# A nanobody against a Bacillales receiver domain protein, substitution by substitution

Let's begin with an aspartate on a loop, where a threonine, an asparagine and an arginine from a nanobody converged. It belonged to our target, a cyclic-phosphate processing Receiver domain-containing protein from Bacillales. Every structure and outcome here came from computational prediction, with nothing measured.

The target: MQRCNIFLDDVRPGPDDYIVVKTAEECILLLKTGEPVSHLSLDHDLGSKRKNGFEVILYLLENQHFPDRITIHSANAPEGKKMYQHLLEGKRTGTVPEHVKVTHRPLPLTF

The starting nanobody: EVQLVESGGGLVQPGGSLRLSCAASGFTFRNRFMYWVRQAPGKGLEWVSEIWPVGNYTKYPDSVKGRFTISRDNAKNTLYLQMNSLRPEDTAVYYCAKQYLKSSELSFDYRGQGTLVTVSS

Folding the sequences together gives this model.
């Protein structure tokens, strides 16, 4: 019944009311549990030898099980914009339902 | 303020069983990866178990795999460790720990007094 919130970021501490995952693989495993997700907030850069946050975007589009809201919070503006634009294209084509809110809001660089 | 209160330790013979509990408060328990760690006399801290916030995913080092089972009750903010087939090498103070959210080499944060488990004839 209670919907969860997920924060994917390998360096920022994440809000207290969020499940914090630090790799794309962990994030995808959480999504695969089928738990209802209210808010999914994604970074792009997750460490140099690891898959980045774009992999989560690809997973969502392929499996079509969407959170109520998706935020791209990456400070990496070019890559964050690409993630955001992929989701917007999905909304335009109908792959992403109209009710899913998609935003691009880079987080402040405060630690 | 974060509080983690361990209980359930005691003296047990080899081959015996114990169930440890950890009462948690001061943070959103259901959102955190949780851990058991232990410290044997004169030794460093050793990771013993990990449990995910959801999905019933658990992890163990080879030294305890098959003998120990971590579990959680998110409604009661309580973490458990079922320890079976106990050995003298399992003698240690056991601590529960939560996911450490700040950037650091340690992936967990422990604060309780611990609970002593002694496995001896």
């Amino acid at each position: 019944m209670q919907r969860c919130n997920i924060f994917l970021d390998d360096v920022r501490p994440g809000p207290d009311d969020y499940i914090v995952v630090k790799t794309a693989e962990e994030c995808i495993l959480l999504l695969k549990t089928g738990e209802p997700v209210s808010h999914l907030s994604l970074d792009h850069d997750l460490g140099s030898k690891r898959k980045n946050g774009f992999e989560v975007i690809l997973y969502l589009l392929e499996n079509q099980h969407f959170p109520d809201r998706i935020t791209i919070h990456s400070a990496n503006a070019p890559e964050g914009k690409k993630m955001y634009q992929h989701l917007l294209e999905g909304k335009r084509t109908g792959t992403v339902p109209e009710h899913v809110k998609v935003t691009h809001r880079p987080l402040p660089l405060t630690f | 303020e974060v509080q983690l209160v361990e209980s359930g330790g005691g003296l047990v013979q080899p081959g015996g069983s114990l169930r440890l509990s950890c009462a948690a408060s001061g943070f959103t328990f259901r959102n955190r990866f949780m851990y058991w760690v232990r410290q044997a006399p004169g030794k460093g801290l050793e990771w013993v178990s990990e449990i995910w916030p959801v999905g019933n995913y658990t992890k163990y080092p080879d030294s305890v795999k098959g003998r120990f089972t971590i579990s959680r009750d998110n409604a009661k903010n309580t973490l458990y460790l079922q320890m079976n087939s106990l050995r003298p090498e399992d003698t240690a103070v056991y601590y529960c720990a939560k996911q450490y959210l700040k950037s650091s080499e340690l992936s967990f944060d422990y604060r309780g007094q611990g609970t002593l488990v002694t496995v001896s004839s």

Numbering ran sequentially along each chain, with no antibody scheme. Our aspartate was target D16. Beyond it lay a strand carrying I19, V20 and V21, then a helix presenting E26, L29, L30 and T33. Each substitution was made in the best nanobody so far, which I'll call the template.

## 1. P53E

P53, in CDR2, rested against target I19. The P53E change was predicted to hurt binding. No reliable pose emerged, but a carboxylate was probably a poor neighbour for that hydrophobic side chain.

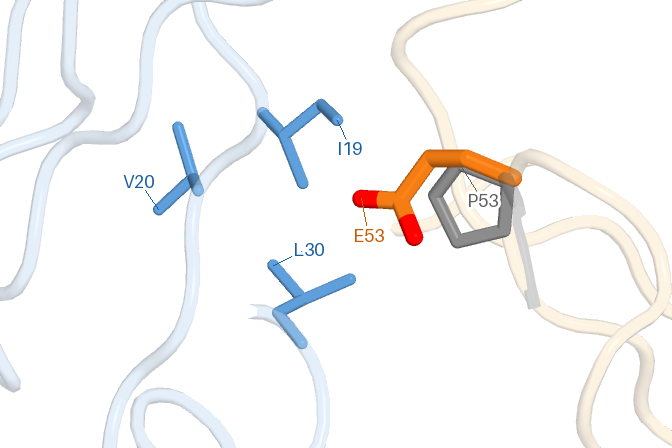
P53E overlaid on the template's pose, with the old side chain gray, the new one orange and target I19, V20 and L30 blue. Only one of the repeated predictions is pictured each time, with dashes for its possible hydrogen bonds; only those that persist from model to model count as bonds in the text.

## 2. N31I and Q99I

N31 in CDR1 hydrogen-bonded to the target backbone at D16 and D17 and lay against Y18 and I19, while Q99 in CDR3 bonded to the backbone of target V20. When both became isoleucine, predicted binding weakened. The complex was uncertain, though isoleucine's side chain could not have supplied those hydrogen bonds.

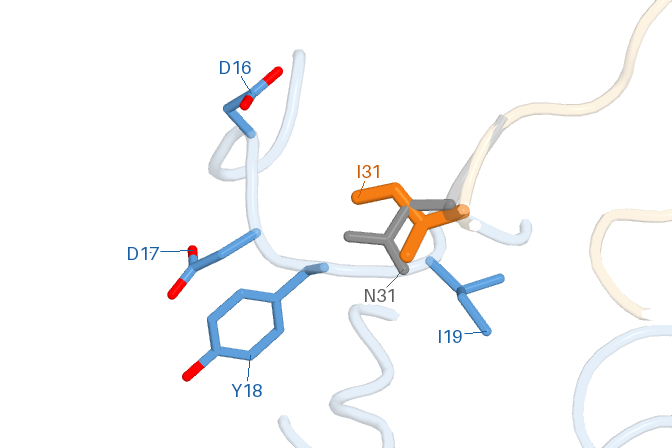
N31I overlaid near target D16, D17, Y18 and I19.

## 3. Y57W and L101W

Tryptophan replaced both Y57, which met target L29 and T33 from CDR2, and L101, which met target P13 and V20 from CDR3. With these in place, the nanobody was expected to bind worse. It could not be placed reliably, and extra bulk at either position may have been responsible.

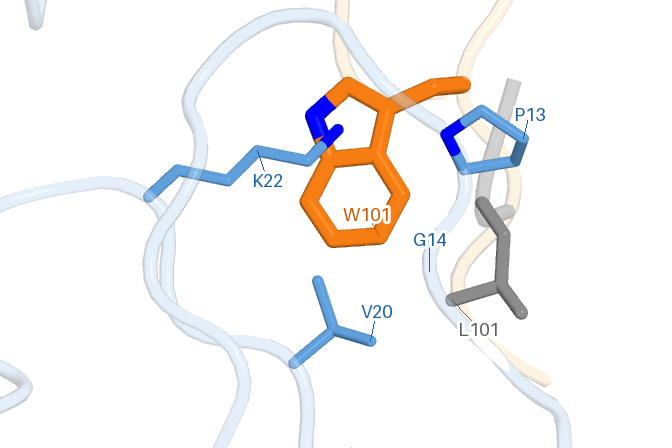
L101W overlaid near target P13, G14, V20 and K22.

## 4. Q99I

Now take Q99I alone, at the glutamine that reached the backbone of target V20. The modelled interface was less stable. Although the new contacts were unclear, this substitution was enough to do harm without N31I, probably by removing the hydrogen-bonding amide.

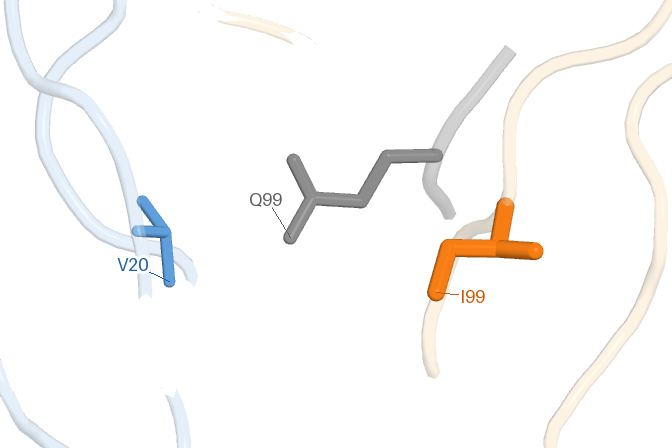
Q99I overlaid near target V20.

## 5. R32Y and P53F

R32 in CDR1 leaned on target D16, formed a salt bridge with it and hydrogen-bonded to the backbone of D16 and Y18. P53 touched target I19. Changing them to tyrosine and phenylalanine hurt computed binding and left no dependable pose. I would suspect the lost charge pair, crowding at position 53, or both.

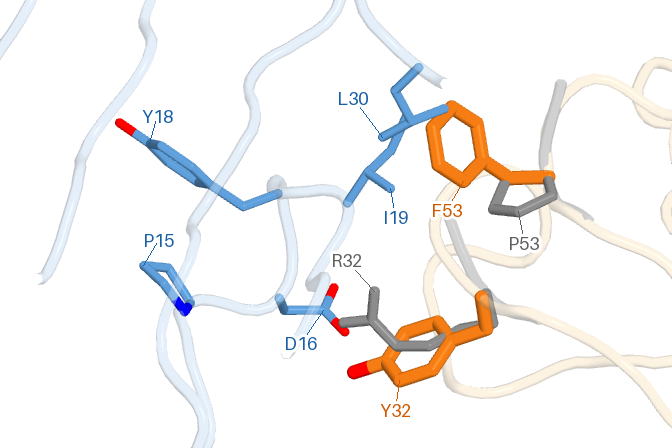
R32Y and P53F overlaid near target P15, D16, Y18, I19 and L30.

## 6. V54I and G55I

In CDR2, V54 sat against target E35, and G55 grazed target T33. When isoleucine was introduced at both, binding was predicted to weaken. The geometry was unresolved. Perhaps the loop lacked room, or needed backbone angles that glycine adopts easily.

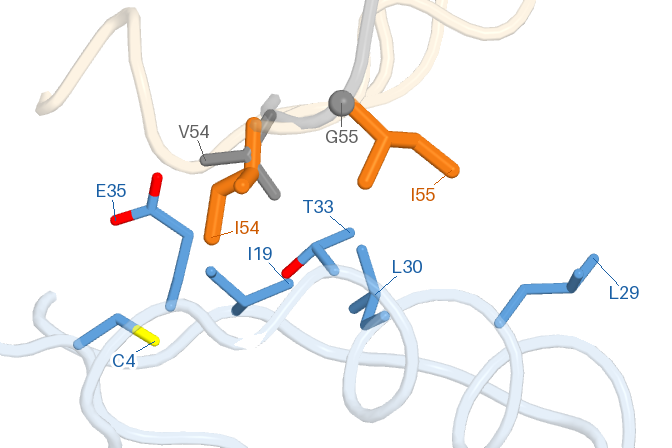
V54I and G55I with target C4, I19, L29, L30, T33 and E35.

## 7. W52Y and Y57W

Here two CDR2 aromatics traded identities along the target helix, where W52 covered E26, L29 and L30, and Y57 met L29 and T33. The resulting nanobody was expected to bind worse. With no trustworthy pose, I couldn't separate a smaller ring at 52 from a larger one at 57.

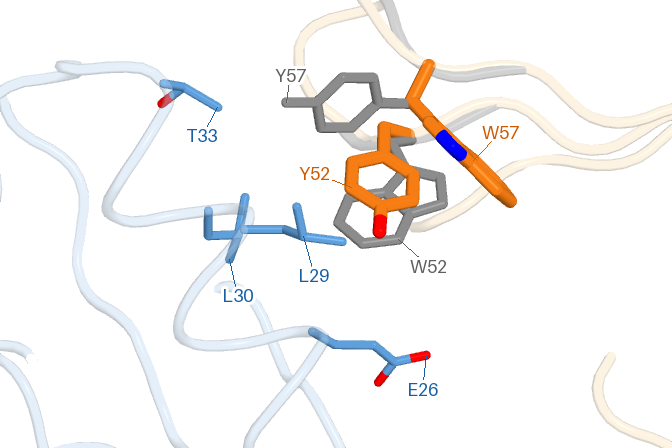
W52Y and Y57W overlaid near target E26, L29, L30 and T33.

## 8. Y100A

Y100 in CDR3 only brushed target K22. After it was trimmed to alanine, the predicted interface was more stable, and this variant became the template. A100 brushed K22 just as lightly, so that contact did not explain the gain.

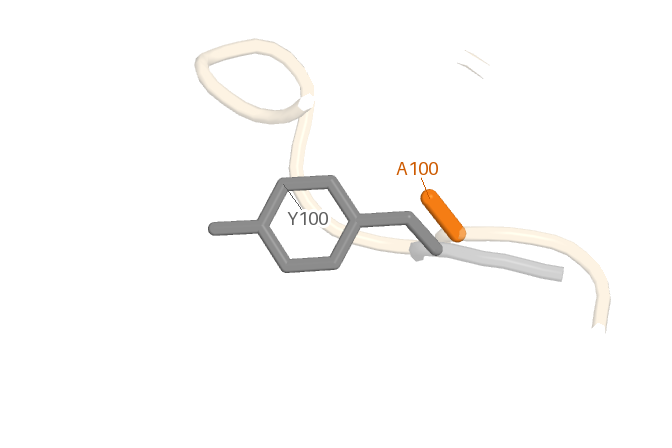
Y100A, with no target residue close enough to be drawn.

## 9. R30Y and L101I

R30 in CDR1 hydrogen-bonded to target Q2, and L101 nestled against target P13 and V20. Together, R30Y and L101I hurt predicted binding badly. No convincing arrangement appeared. The cause could have been the loss of arginine, or isoleucine's branch near the backbone fitting poorly in leucine's place.

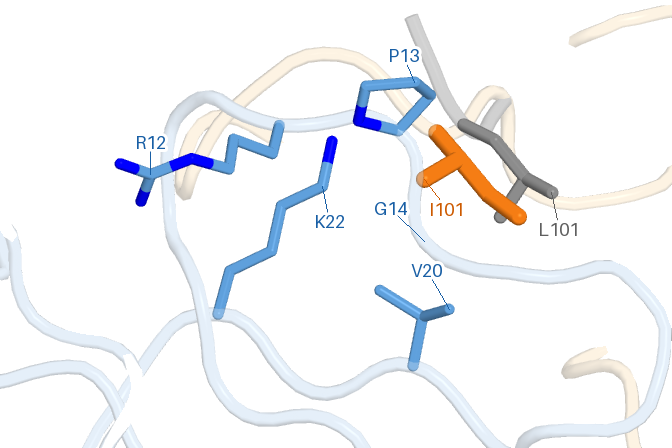
L101I overlaid near target R12, P13, G14, V20 and K22.

## 10. F33T

F33 in CDR1 laid its ring on target V21. When threonine took over, computed binding was greatly weakened. The pose was in doubt, but a short, partly polar side chain presumably could not cover the valine as the ring had.

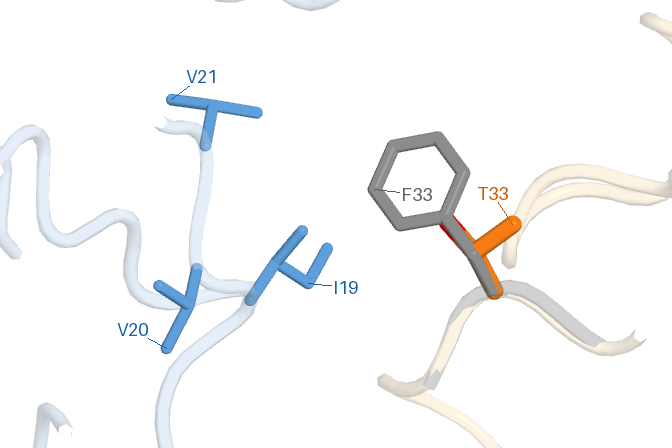
F33T overlaid near target I19, V20 and V21.

## 11. R32F and F33W

R32 held the salt bridge to target D16 and bonds to the backbone of D16 and Y18, while F33 covered target V21. With phenylalanine at 32 and tryptophan at 33, the nanobody was expected to bind far worse. Its placement was unreliable. Phenylalanine could not reproduce arginine's polar contacts, and tryptophan may also have crowded the strand.

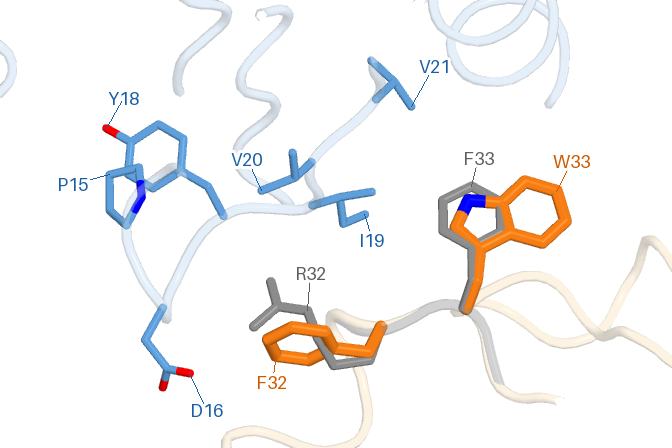
R32F and F33W overlaid near target P15, D16, Y18, I19, V20 and V21.

## 12. Y57I and S103R

By now Y57 rested on target T33, and S103 in CDR3 on target V11. After Y57I and S103R, the modelled interface was more stable, and both joined Y100A in the template.

Curiously, I57 only skimmed T33, R103 only skimmed target V11 and F111, and the nanobody's R30 lost its hydrogen bond to target Q2. These contacts offered no explanation, and neither substitution could take the credit alone.

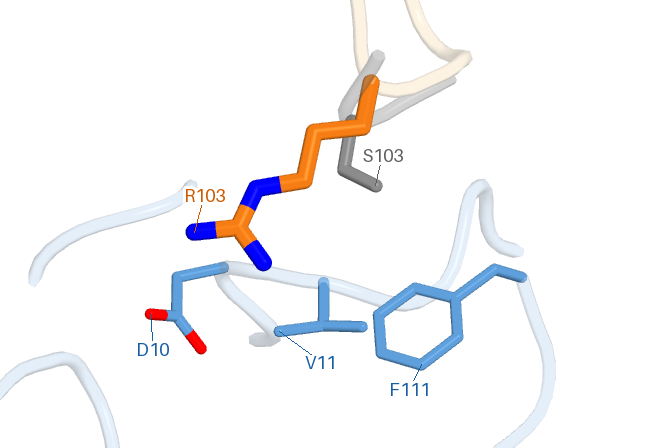
S103R with target D10, V11 and F111.

## 13. W52K

Back to W52, spread across target E26, L29 and L30. The change to lysine was predicted to hurt binding severely, and no credible pose remained. You might imagine lysine pairing with E26, but any such attraction apparently could not replace a broad ring against the leucines.

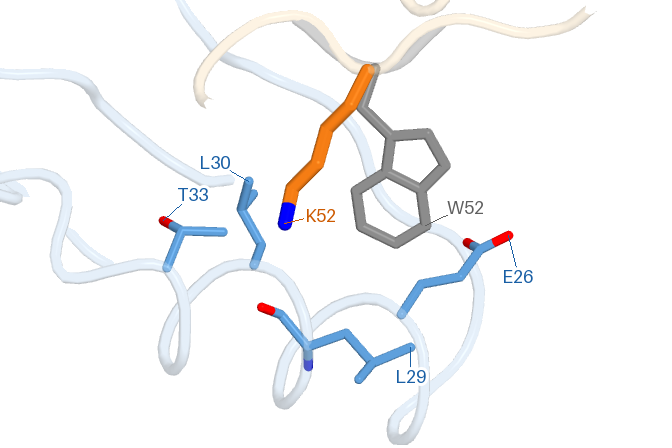
W52K overlaid near target E26, L29, L30 and T33.

## 14. W52L and L106Y

This variant put leucine at that same helix contact, and tyrosine at L106, a CDR3 residue with no consistent target partner. When both were introduced, predicted binding fell sharply.

L52 kept target L29 and L30 but lost E26. That glutamate now touched the nanobody's F33 and lay near its E50, a like charge. The nanobody's N31 also lost its bond to the target D16 backbone, and V54 lost a contact it had been making with target I19. The smaller residue may have let the interface shift, although L106Y could have contributed.

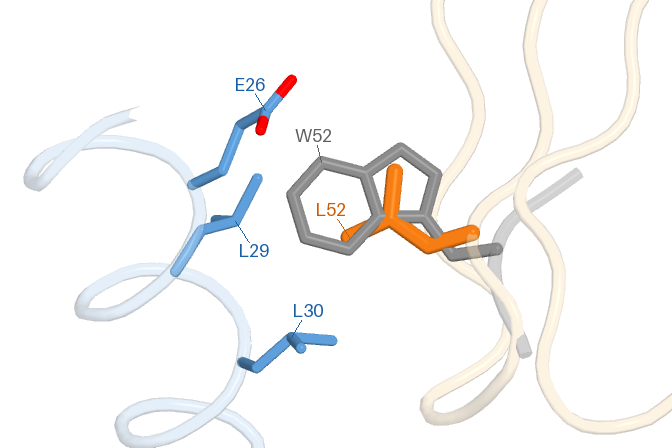
W52L with target E26, L29 and L30.

## 15. R30D and Q99Y

In this template, R30 scarcely reached target Q2, while Q99 still bonded to the backbone of target V20. With aspartate at 30 and tyrosine at 99, the nanobody was expected to bind far worse, and its pose was uncertain. Losing the glutamine's bond would fit what we saw with Q99I, but reversing a charge near the acidic target loop may also have mattered.

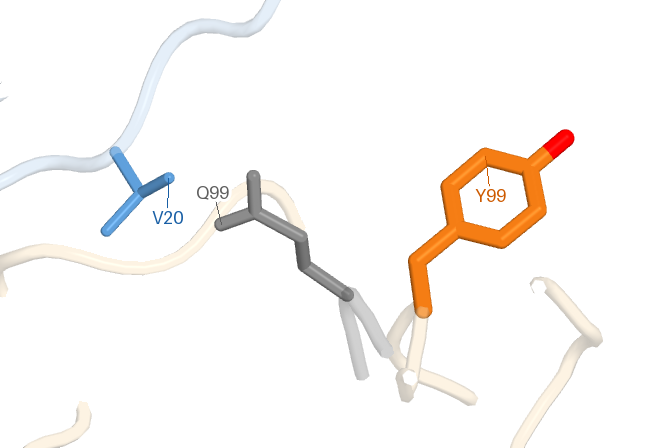
Q99Y overlaid near target V20.

## 16. K102G and S107P

Neither K102 nor S107, both in CDR3, had a lasting contact with the target. After K102G and S107P, the computed interface was more stable, and both entered the template.

The backbone of G102 now hydrogen-bonded to target K22, and R103 gained a backbone-to-backbone bond with target V11. P107 had no regular partner. Glycine's freedom, proline's rigidity or both may have helped the loop present its main chain.

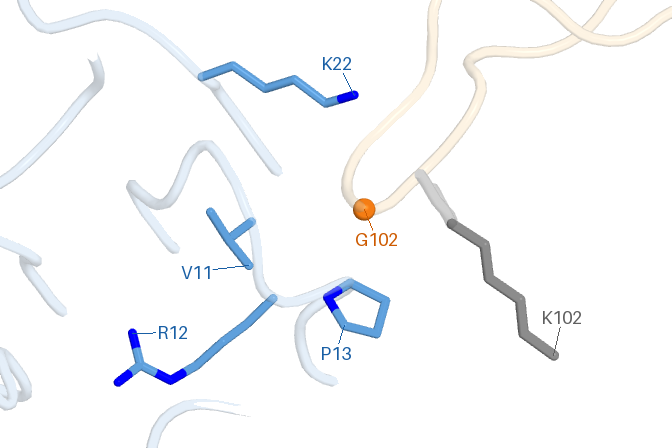
K102G with target V11, R12, P13 and K22.

## 17. F33Y

F33Y added just a hydroxyl to the ring lying on target V21. The change hurt predicted binding. Y33 still met V21, but the nanobody's W52 lost its contact with target E26, suggesting that accommodating the hydroxyl disturbed the neighbouring packing.

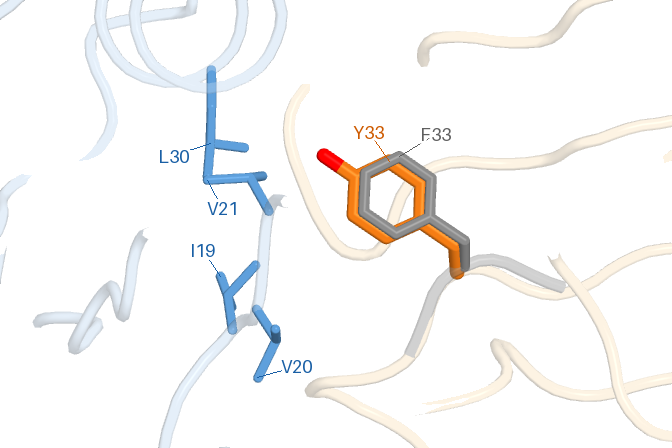
F33Y with target I19, V20, V21 and L30.

## What this target wanted

The best design was variant 16, carrying Y57I, Y100A, K102G, S103R and S107P. It was predicted to bind far better than the start, with a confidently modelled interface.

Its sequence: EVQLVESGGGLVQPGGSLRLSCAASGFTFRNRFMYWVRQAPGKGLEWVSEIWPVGNITKYPDSVKGRFTISRDNAKNTLYLQMNSLRPEDTAVYYCAKQALGRSELPFDYRGQGTLVTVSS

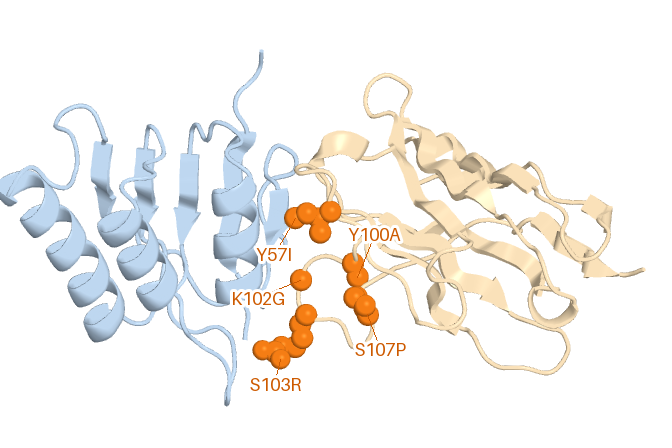
The whole final complex, with the target pale blue, the nanobody pale orange and side chains that differ from the start as orange spheres.

So what should you take away? At the target's D16 loop, the predictions favored polar partners: the nanobody's T28 hydrogen-bonding to the aspartate, R32 forming the salt bridge, and N31 and R32 bonding to backbone. That advice rested mainly on the modelled contacts, since T28 was never varied and the other two never alone. Glutamine at 99, reaching the backbone of target V20, had support from a single substitution.

Over the hydrophobic surface, they favored closely fitted shapes. Phenylalanine at 33 suited target V21 better than threonine or tyrosine did, and tryptophan at 52 spanned target E26, L29 and L30. The nanobody's compact P53 and V54 covered target I19, while L101 covered target P13 and V20.

In CDR3, they favored alanine at 100 and, as a pair, glycine at 102 with proline at 107. In the final model, positions 100 and 102 bonded to target K22, and 103 to target V11, all through the nanobody's backbone.

By these predictions, the things to avoid were lysine at 52, glutamate at 53, resizing the rings at 33 and 52, and trading side chains that bond to target backbone for hydrophobic ones. The room for improvement lay where side chains had made light contact or none.